Q: The target is antibiotic biosynthesis monooxygenase from Alphaproteobacteria.

Target sequence: MSDSTTLEDISPYLVLGQADDGGQPIVETARVLHDLIVTFPPHGHYSVRTVEDECGPAVHCAFERKIDADRLAAAVGAIEIARYESYRSERAFYLDDKVVRNIRRTLERRRSVAN

Starting minibinder sequence: SIEEELAELSEEELLEIIEELEEEYGEEISEFMELVEEIKNSGIKFYASNSGSAEDEISQVEALLSLIYDQIRRKRQ

Modelled complex:
Amino acid sequence: MSDSTTLEDISPYLVLGQADDGGQPIVETARVLHDLIVTFPPHGHYSVRTVEDECGPAVHCAFERKIDADRLAAAVGAIEIARYESYRSERAFYLDDKVVRNIRRTLERRRSVAN
Amino acid sequence: SIEEELAELSEEELLEIIEELEEEYGEEISEFMELVEEIKNSGIKFYASNSGSAEDEISQVEALLSLIYDQIRRKRQ
Repeated sequence: MSDSTTLEDISPYLVLGQADDGGQPIVETARVLHDLIVTFPPHGHYSVRTVEDECGPAVHCAFERKIDADRLAAAVGAIEIARYESYRSERAFYLDDKVVRNIRRTLERRRSVAN
Repeated sequence: SIEEELAELSEEELLEIIEELEEEYGEEISEFMELVEEIKNSGIKFYASNSGSAEDEISQVEALLSLIYDQIRRKRQ
């Protein structure tokens, strides 16, 4: 009660999914989103809700913490609404160069050993 | 960019990266990839109201896996 009361503000960090009503089961997708979010536990409160709006079925993921929204956005390839043309997923997919270099180095080592 | 670098790799090289991630981070990597595949195959387009990078290591791995899936799917078309 007390923490949820102090968080009566809407969880402000949103990741929105929009279906084009091609028969995709939006309820099943919302369930998969729940499972994906909890694979690596979130830092704060979140919600996943299905809605129907003028553009068709949609799923709204709302997060208390920006880091949790950014994690989901990166995982699903979300496009930044405010900068759609200039940020076609690139900002949502930024990775630390150290992580990428470590993975590539490990992969190259394993190929050499396996051959 | 990372996307450009991943696009240069073959499907076999991309799958090997996934296997290396499994060895380092555990079977959750495979479970995560299956969930990402379902979401990306759903046809649902995702949009975010904020921009930002996920700085923790797990978030970076999750983002990498999503990009790898995209490249594998493109190569299979």

A: Every complex described here is a computed model, and every binding outcome is a prediction drawn from it, not a measurement.

Q: The first step is E62V, in the binder's fourth helix. E62 rests against target F40 and forms a salt bridge with target R71. What happens?

A: The modelled interface improves greatly, and this variant becomes the parent sequence, the base for further edits. V62 meets target A75, and the binder shifts, gaining contacts along its third helix while losing some near its N-terminus. A compact nonpolar side chain probably suits this patch better than a charge.

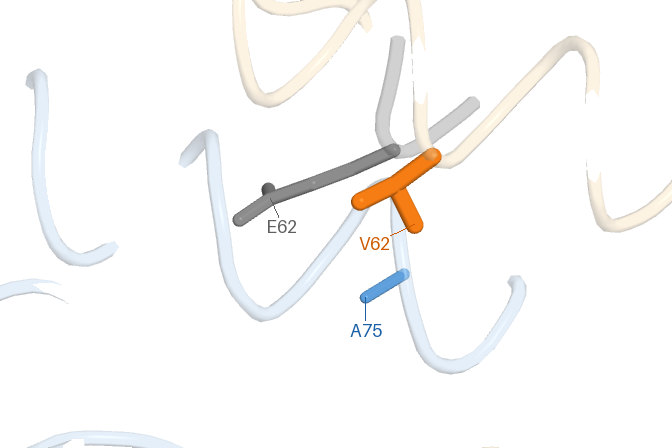
E62V beside target A75, with the old binder overlaid on the new pose; in close-ups the old side chain is gray, the new one orange and target residues blue. Throughout, dashed lines are the polar contacts of just the one model drawn; the discussion ignores those that don't recur across predictions.

Q: What about V36N+E38H, in the third helix? V36 touches target L36 and A75, while E38 lies against target V32, near the like charge of target E28.

A: The pair underperforms badly in silico. No reliable pose emerges, so there are no new contacts to read. Placing a polar amide against a hydrophobic surface may be costly, but the edits cannot be judged separately.

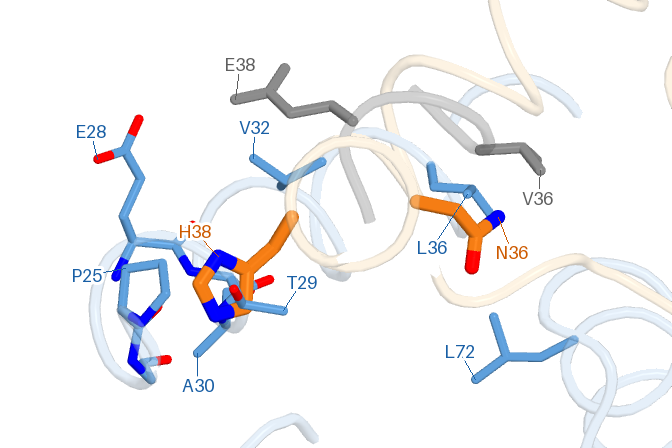
V36N+E38H overlaid on the parent's pose, near target E28, V32 and L36.

Q: F32W+F46L changes two aromatics. F32, in the third helix, contacts target L36, T39, F40 and A75. F46, on the binder's strand, contacts target G17, L33, V76 and A78, and shares a backbone hydrogen bond with I79. How does it fare?

A: It is predicted to be very harmful, and the binder cannot be placed with confidence. Tryptophan may be too bulky, leucine may fill too little space, or both.

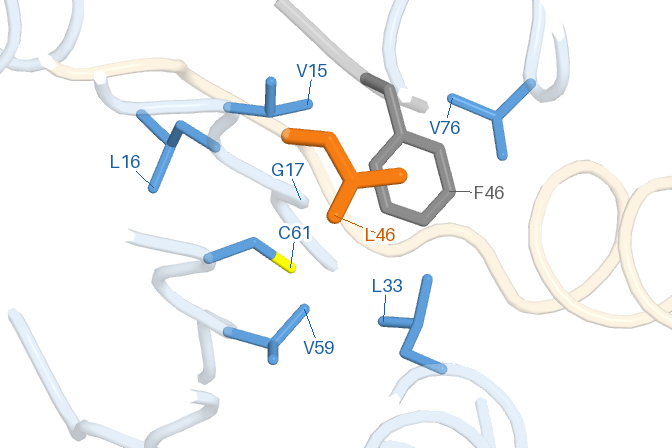
F46L overlaid on the parent's pose, among target residues including G17, L33 and V76.

Q: And S42N, where the third helix touches target P25?

A: It is predicted to be harmless but no real gain, so the parent sequence keeps serine. N42 retains the contact and adds a hydrogen bond to target T29. The pose also shifts, and gains and losses elsewhere may cancel.

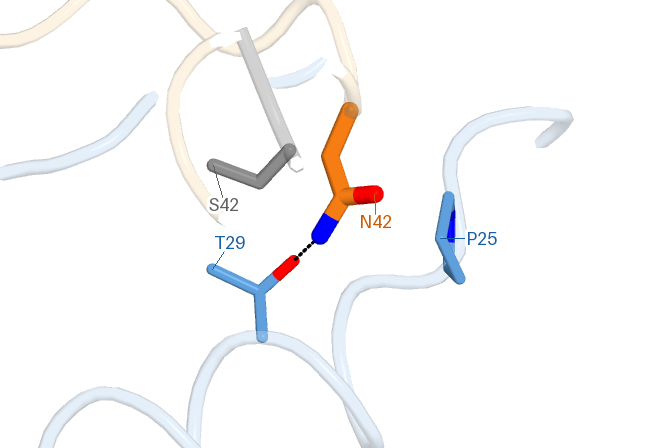
S42N with target P25 and T29.

Q: G52F alters a loop glycine whose backbone hydrogen-bonds to that of target A74. What follows?

A: The variant outperforms in silico, so G52F joins E62V in the parent sequence. The backbone bond goes, but the ring lies across target D70, A73, A74 and A78. Covering surface that glycine cannot reach likely outweighs the lost bond.

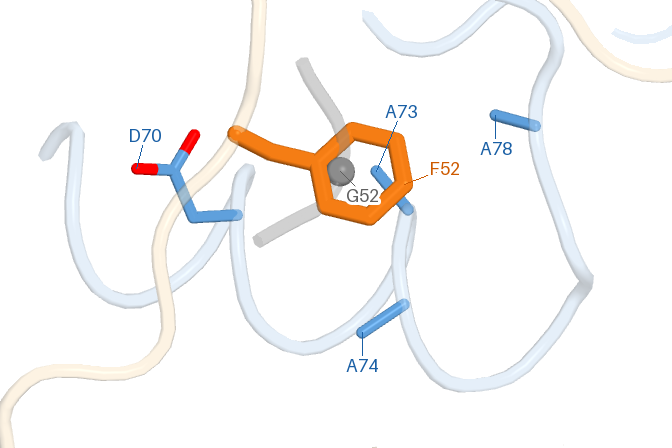
G52F with target D70, A73, A74 and A78.

Q: In the same loop, D56 touches target I67 and forms a salt bridge with target R71. What does D56F do?

A: The modelled interface deteriorates sharply. F56 still reaches I67, but the salt bridge disappears, as do the contacts of binder I58 with target R71 and binder V62 with target F40. A hydrophobic ring may unsettle this polar spot and the packing beside it.

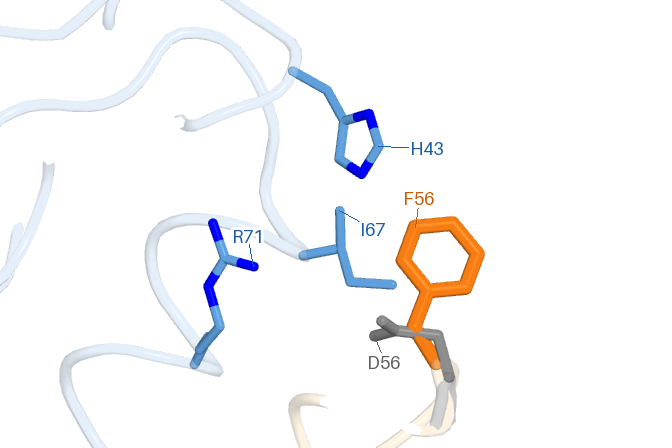
D56F with target H43, I67 and R71.

Q: How about F32V+S53K? F32 sits against target L36, T39, F40 and A75, while loop residue S53 only grazes target D70.

A: This step underperforms in silico. V32 hardly reaches target L36, T39 and F40, and K53 merely brushes target D70 and Y94. Losing the ring's broad coverage is the likelier cause, though the lysine could contribute.

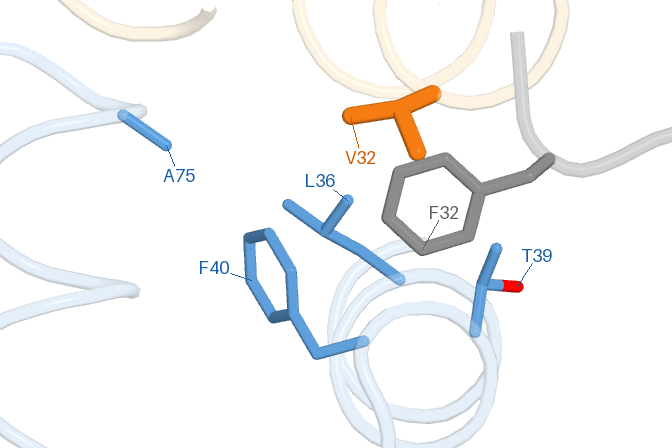
F32V with target L36, T39, F40 and A75.

Q: A63, in the fourth helix, makes only faint contact with target A74. What comes of A63I?

A: It is predicted to be harmful. I63 does settle against A74, but neighboring binder V62 loses target F40 and R71. The added bulk may buy one local contact at the expense of the helix's overall fit.

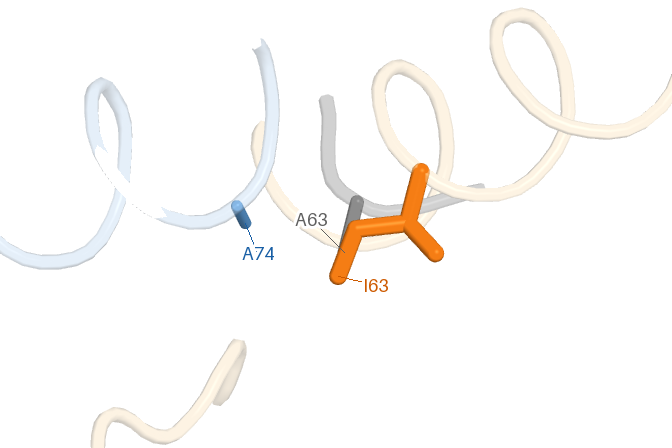
A63I with target A74.

Q: Take I44Q+F46A. I44, just before the strand, contacts target G17, Q18, Q24, I26 and T29, and the F46 ring sits among target G17, L33, V76 and A78. What is the result?

A: The variant underperforms by a wide margin and has no dependable pose. Both edits remove hydrophobic surface, which plausibly loosens the strand's anchoring, but their individual shares are unknown.

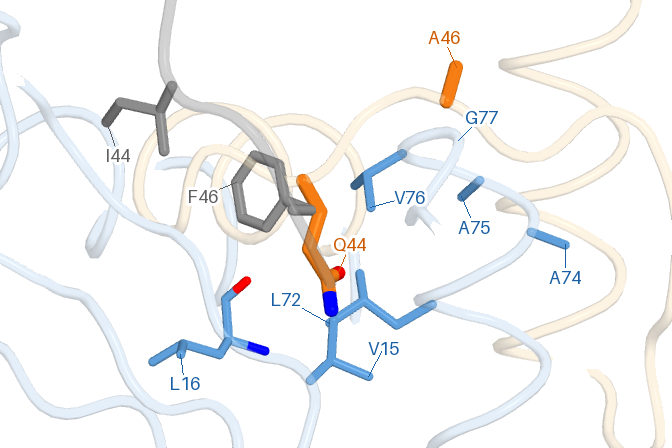
I44Q+F46A overlaid on the parent's pose, near target V15, L16, A75 and V76.

Q: I58, in the fourth helix, leans on target F40 and R71. How does I58E do?

A: The modelled interface deteriorates. E58 keeps F40 and forms a salt bridge with R71, while binder E28 loses its own contact with F40. Pairing charges means shedding bound water, and here the pair apparently does not repay the loss of nonpolar packing.

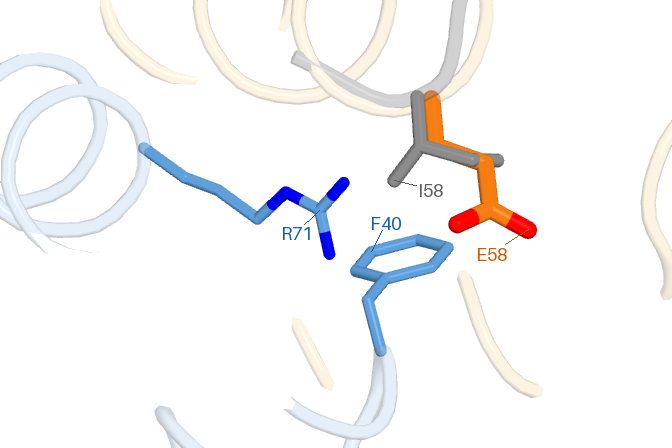
I58E with target F40 and R71.

Q: Back at binder A63, with its light touch on target A74, what about A63K?

A: It underperforms in silico. K63 finds no stable partner, and the backbone hydrogen bond from binder S51 to target E80 is lost. Together with A63I, this suggests that the position prefers a small side chain.

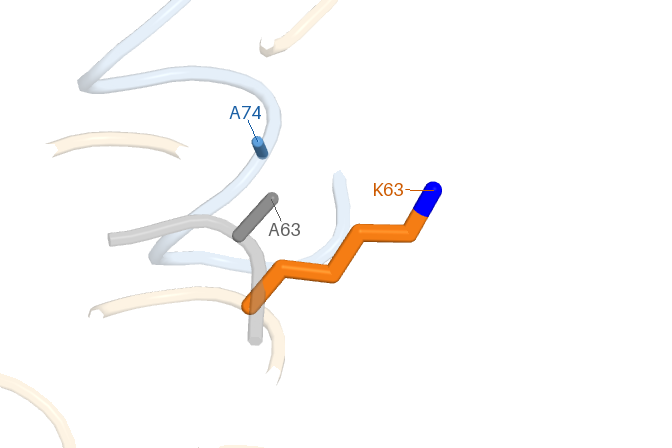
A63K with target A74.

Q: In Y47Q+A48M, strand residue Y47 pairs its backbone with target L16 and touches target Q18, I79, L95 and I103. A48, just beyond, pairs its backbone with target I79 and I81. What is predicted?

A: A large deterioration of the modelled interface. The backbone bonds survive in a shifted pose, but Q47 trades the tyrosine's contacts for target I81 alone, and M48 meets target A73. Backbone pairing seems insufficient by itself; the missing ring, the larger methionine or both may be responsible.

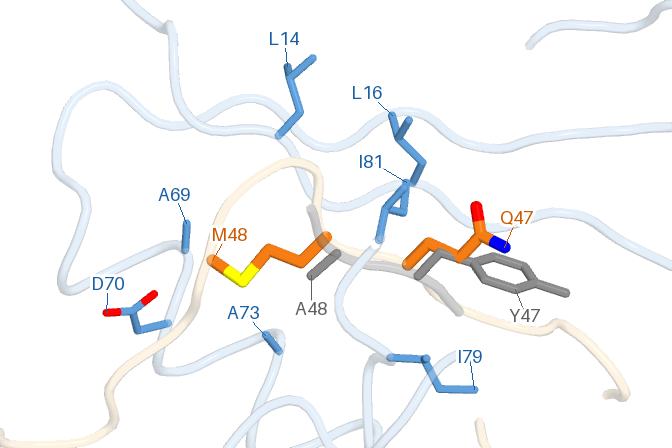
Y47Q+A48M with target L16, A73, I79 and I81, the old binder overlaid on the new pose.

Q: What does D56V do to the loop aspartate that touches target I67 and pairs with target R71?

A: It is predicted to be strongly harmful. V56 keeps I67 without the salt bridge, and binder I58 and V62 lose the same contacts as with D56F. Valine is much smaller than phenylalanine, so bulk alone is an unlikely explanation.

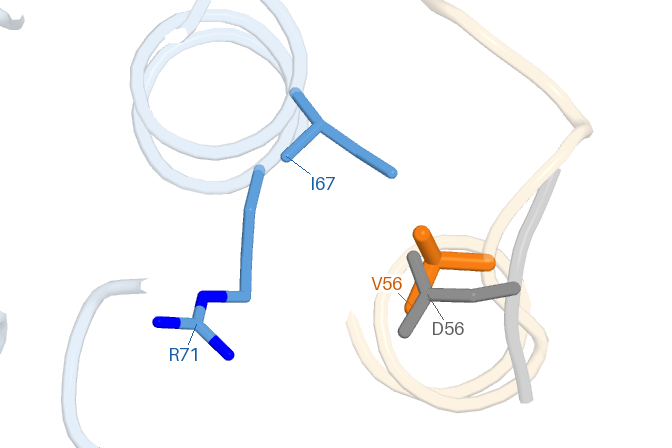
D56V with target I67 and R71.

Q: And V36L+N50S? In the current parent sequence, V36 only skims target L36 and A75, and loop residue N50 scarcely reaches target E80 and R111.

A: The pair is predicted to be helpful, and both edits enter the parent sequence. Binder L36 rests on target A75, and S50 hydrogen-bonds to target R111. Two marginal contacts become firmer, and either could account for the gain.

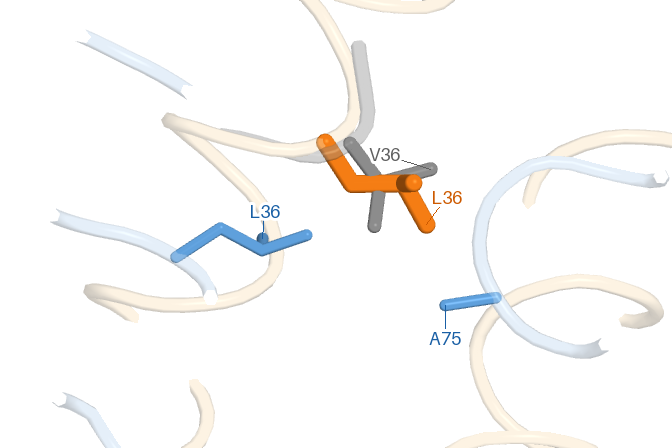
Binder edit V36L with target L36 and A75.

Q: L36Y+I58V changes that leucine on target A75, along with the isoleucine on target F40 and R71. How does it compare?

A: It underperforms the parent sequence heavily in silico. Y36 and V58 keep the same partners, so their contacts do not explain the drop. Elsewhere, binder F32 loses target T39 and binder S66 loses its hydrogen bond to target A75, perhaps reflecting a poorer fit from either edit.

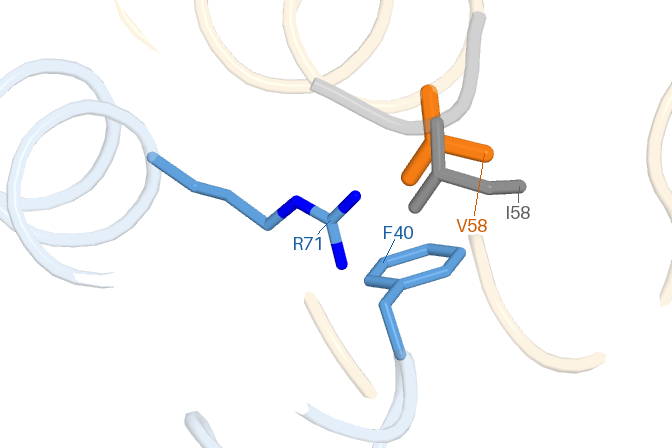
I58V with target F40 and R71.

Q: What about D56N, given that binder D56 still contacts target I67 and forms its salt bridge with target R71?

A: It is predicted to be harmless, performing about level with the parent sequence, which keeps aspartate. N56 holds I67 without the salt bridge. The charge therefore looks dispensable, and the trouble with phenylalanine and valine more likely lies in their nonpolar character or shape.

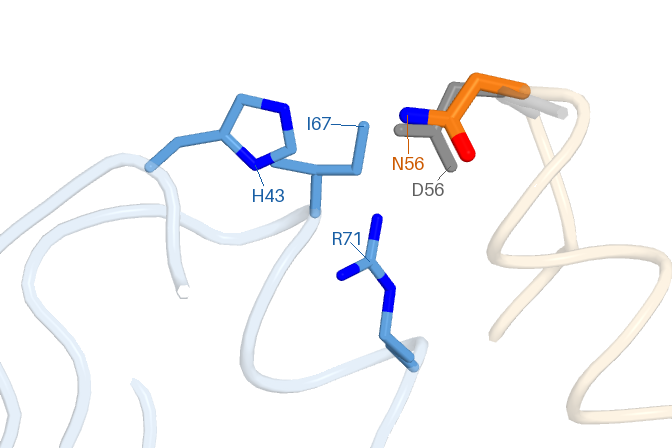
D56N with target H43, I67 and R71.

Q: Which design comes out best overall?

A: The one carrying V36L+N50S+G52F+E62V. It far outperforms the starting design in silico, and its interface is modelled with confidence.

Its sequence: SIEEELAELSEEELLEIIEELEEEYGEEISEFMELLEEIKNSGIKFYASSSFSAEDEISQVVALLSLIYDQIRRKRQ

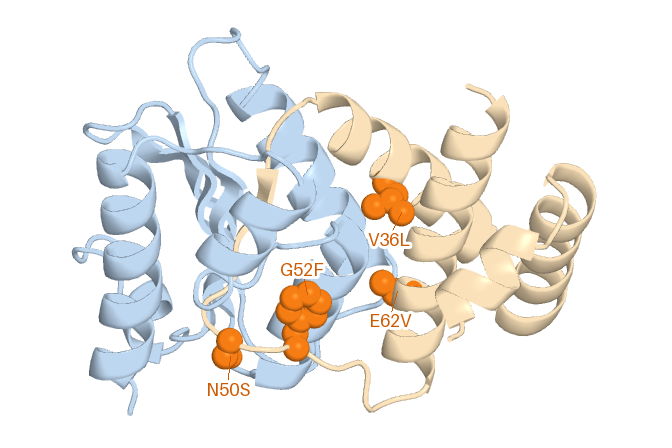
The whole final complex, with the target pale blue, the binder pale orange and the side chains that differ from the start as orange spheres.

Q: What does this target want from a binder?

A: The predictions favor a broad, closely fitted hydrophobic face. Binder F32, L35, L36 and I39 cover the surface around target V32, L33, L36, F40 and A75, and the fourth helix extends that coverage, with I58 and V62 each preferred over glutamate despite the nearby target R71. Binder residues 45 to 48 pair with the target's backbone, while I44, F46 and Y47 supply large nonpolar or aromatic anchors.

In the binder's loop, the models favor phenylalanine over glycine at 52 and a small polar residue, aspartate or asparagine, at 56. Serine at 50 is favored together with leucine at 36.

The predictions argue against hydrophobic residues at binder position 56 and long side chains at 63. More tentatively, because these edits come in pairs, they also disfavor resizing F32, shrinking F46, putting glutamine at 44 or 47, and placing asparagine or tyrosine at 36.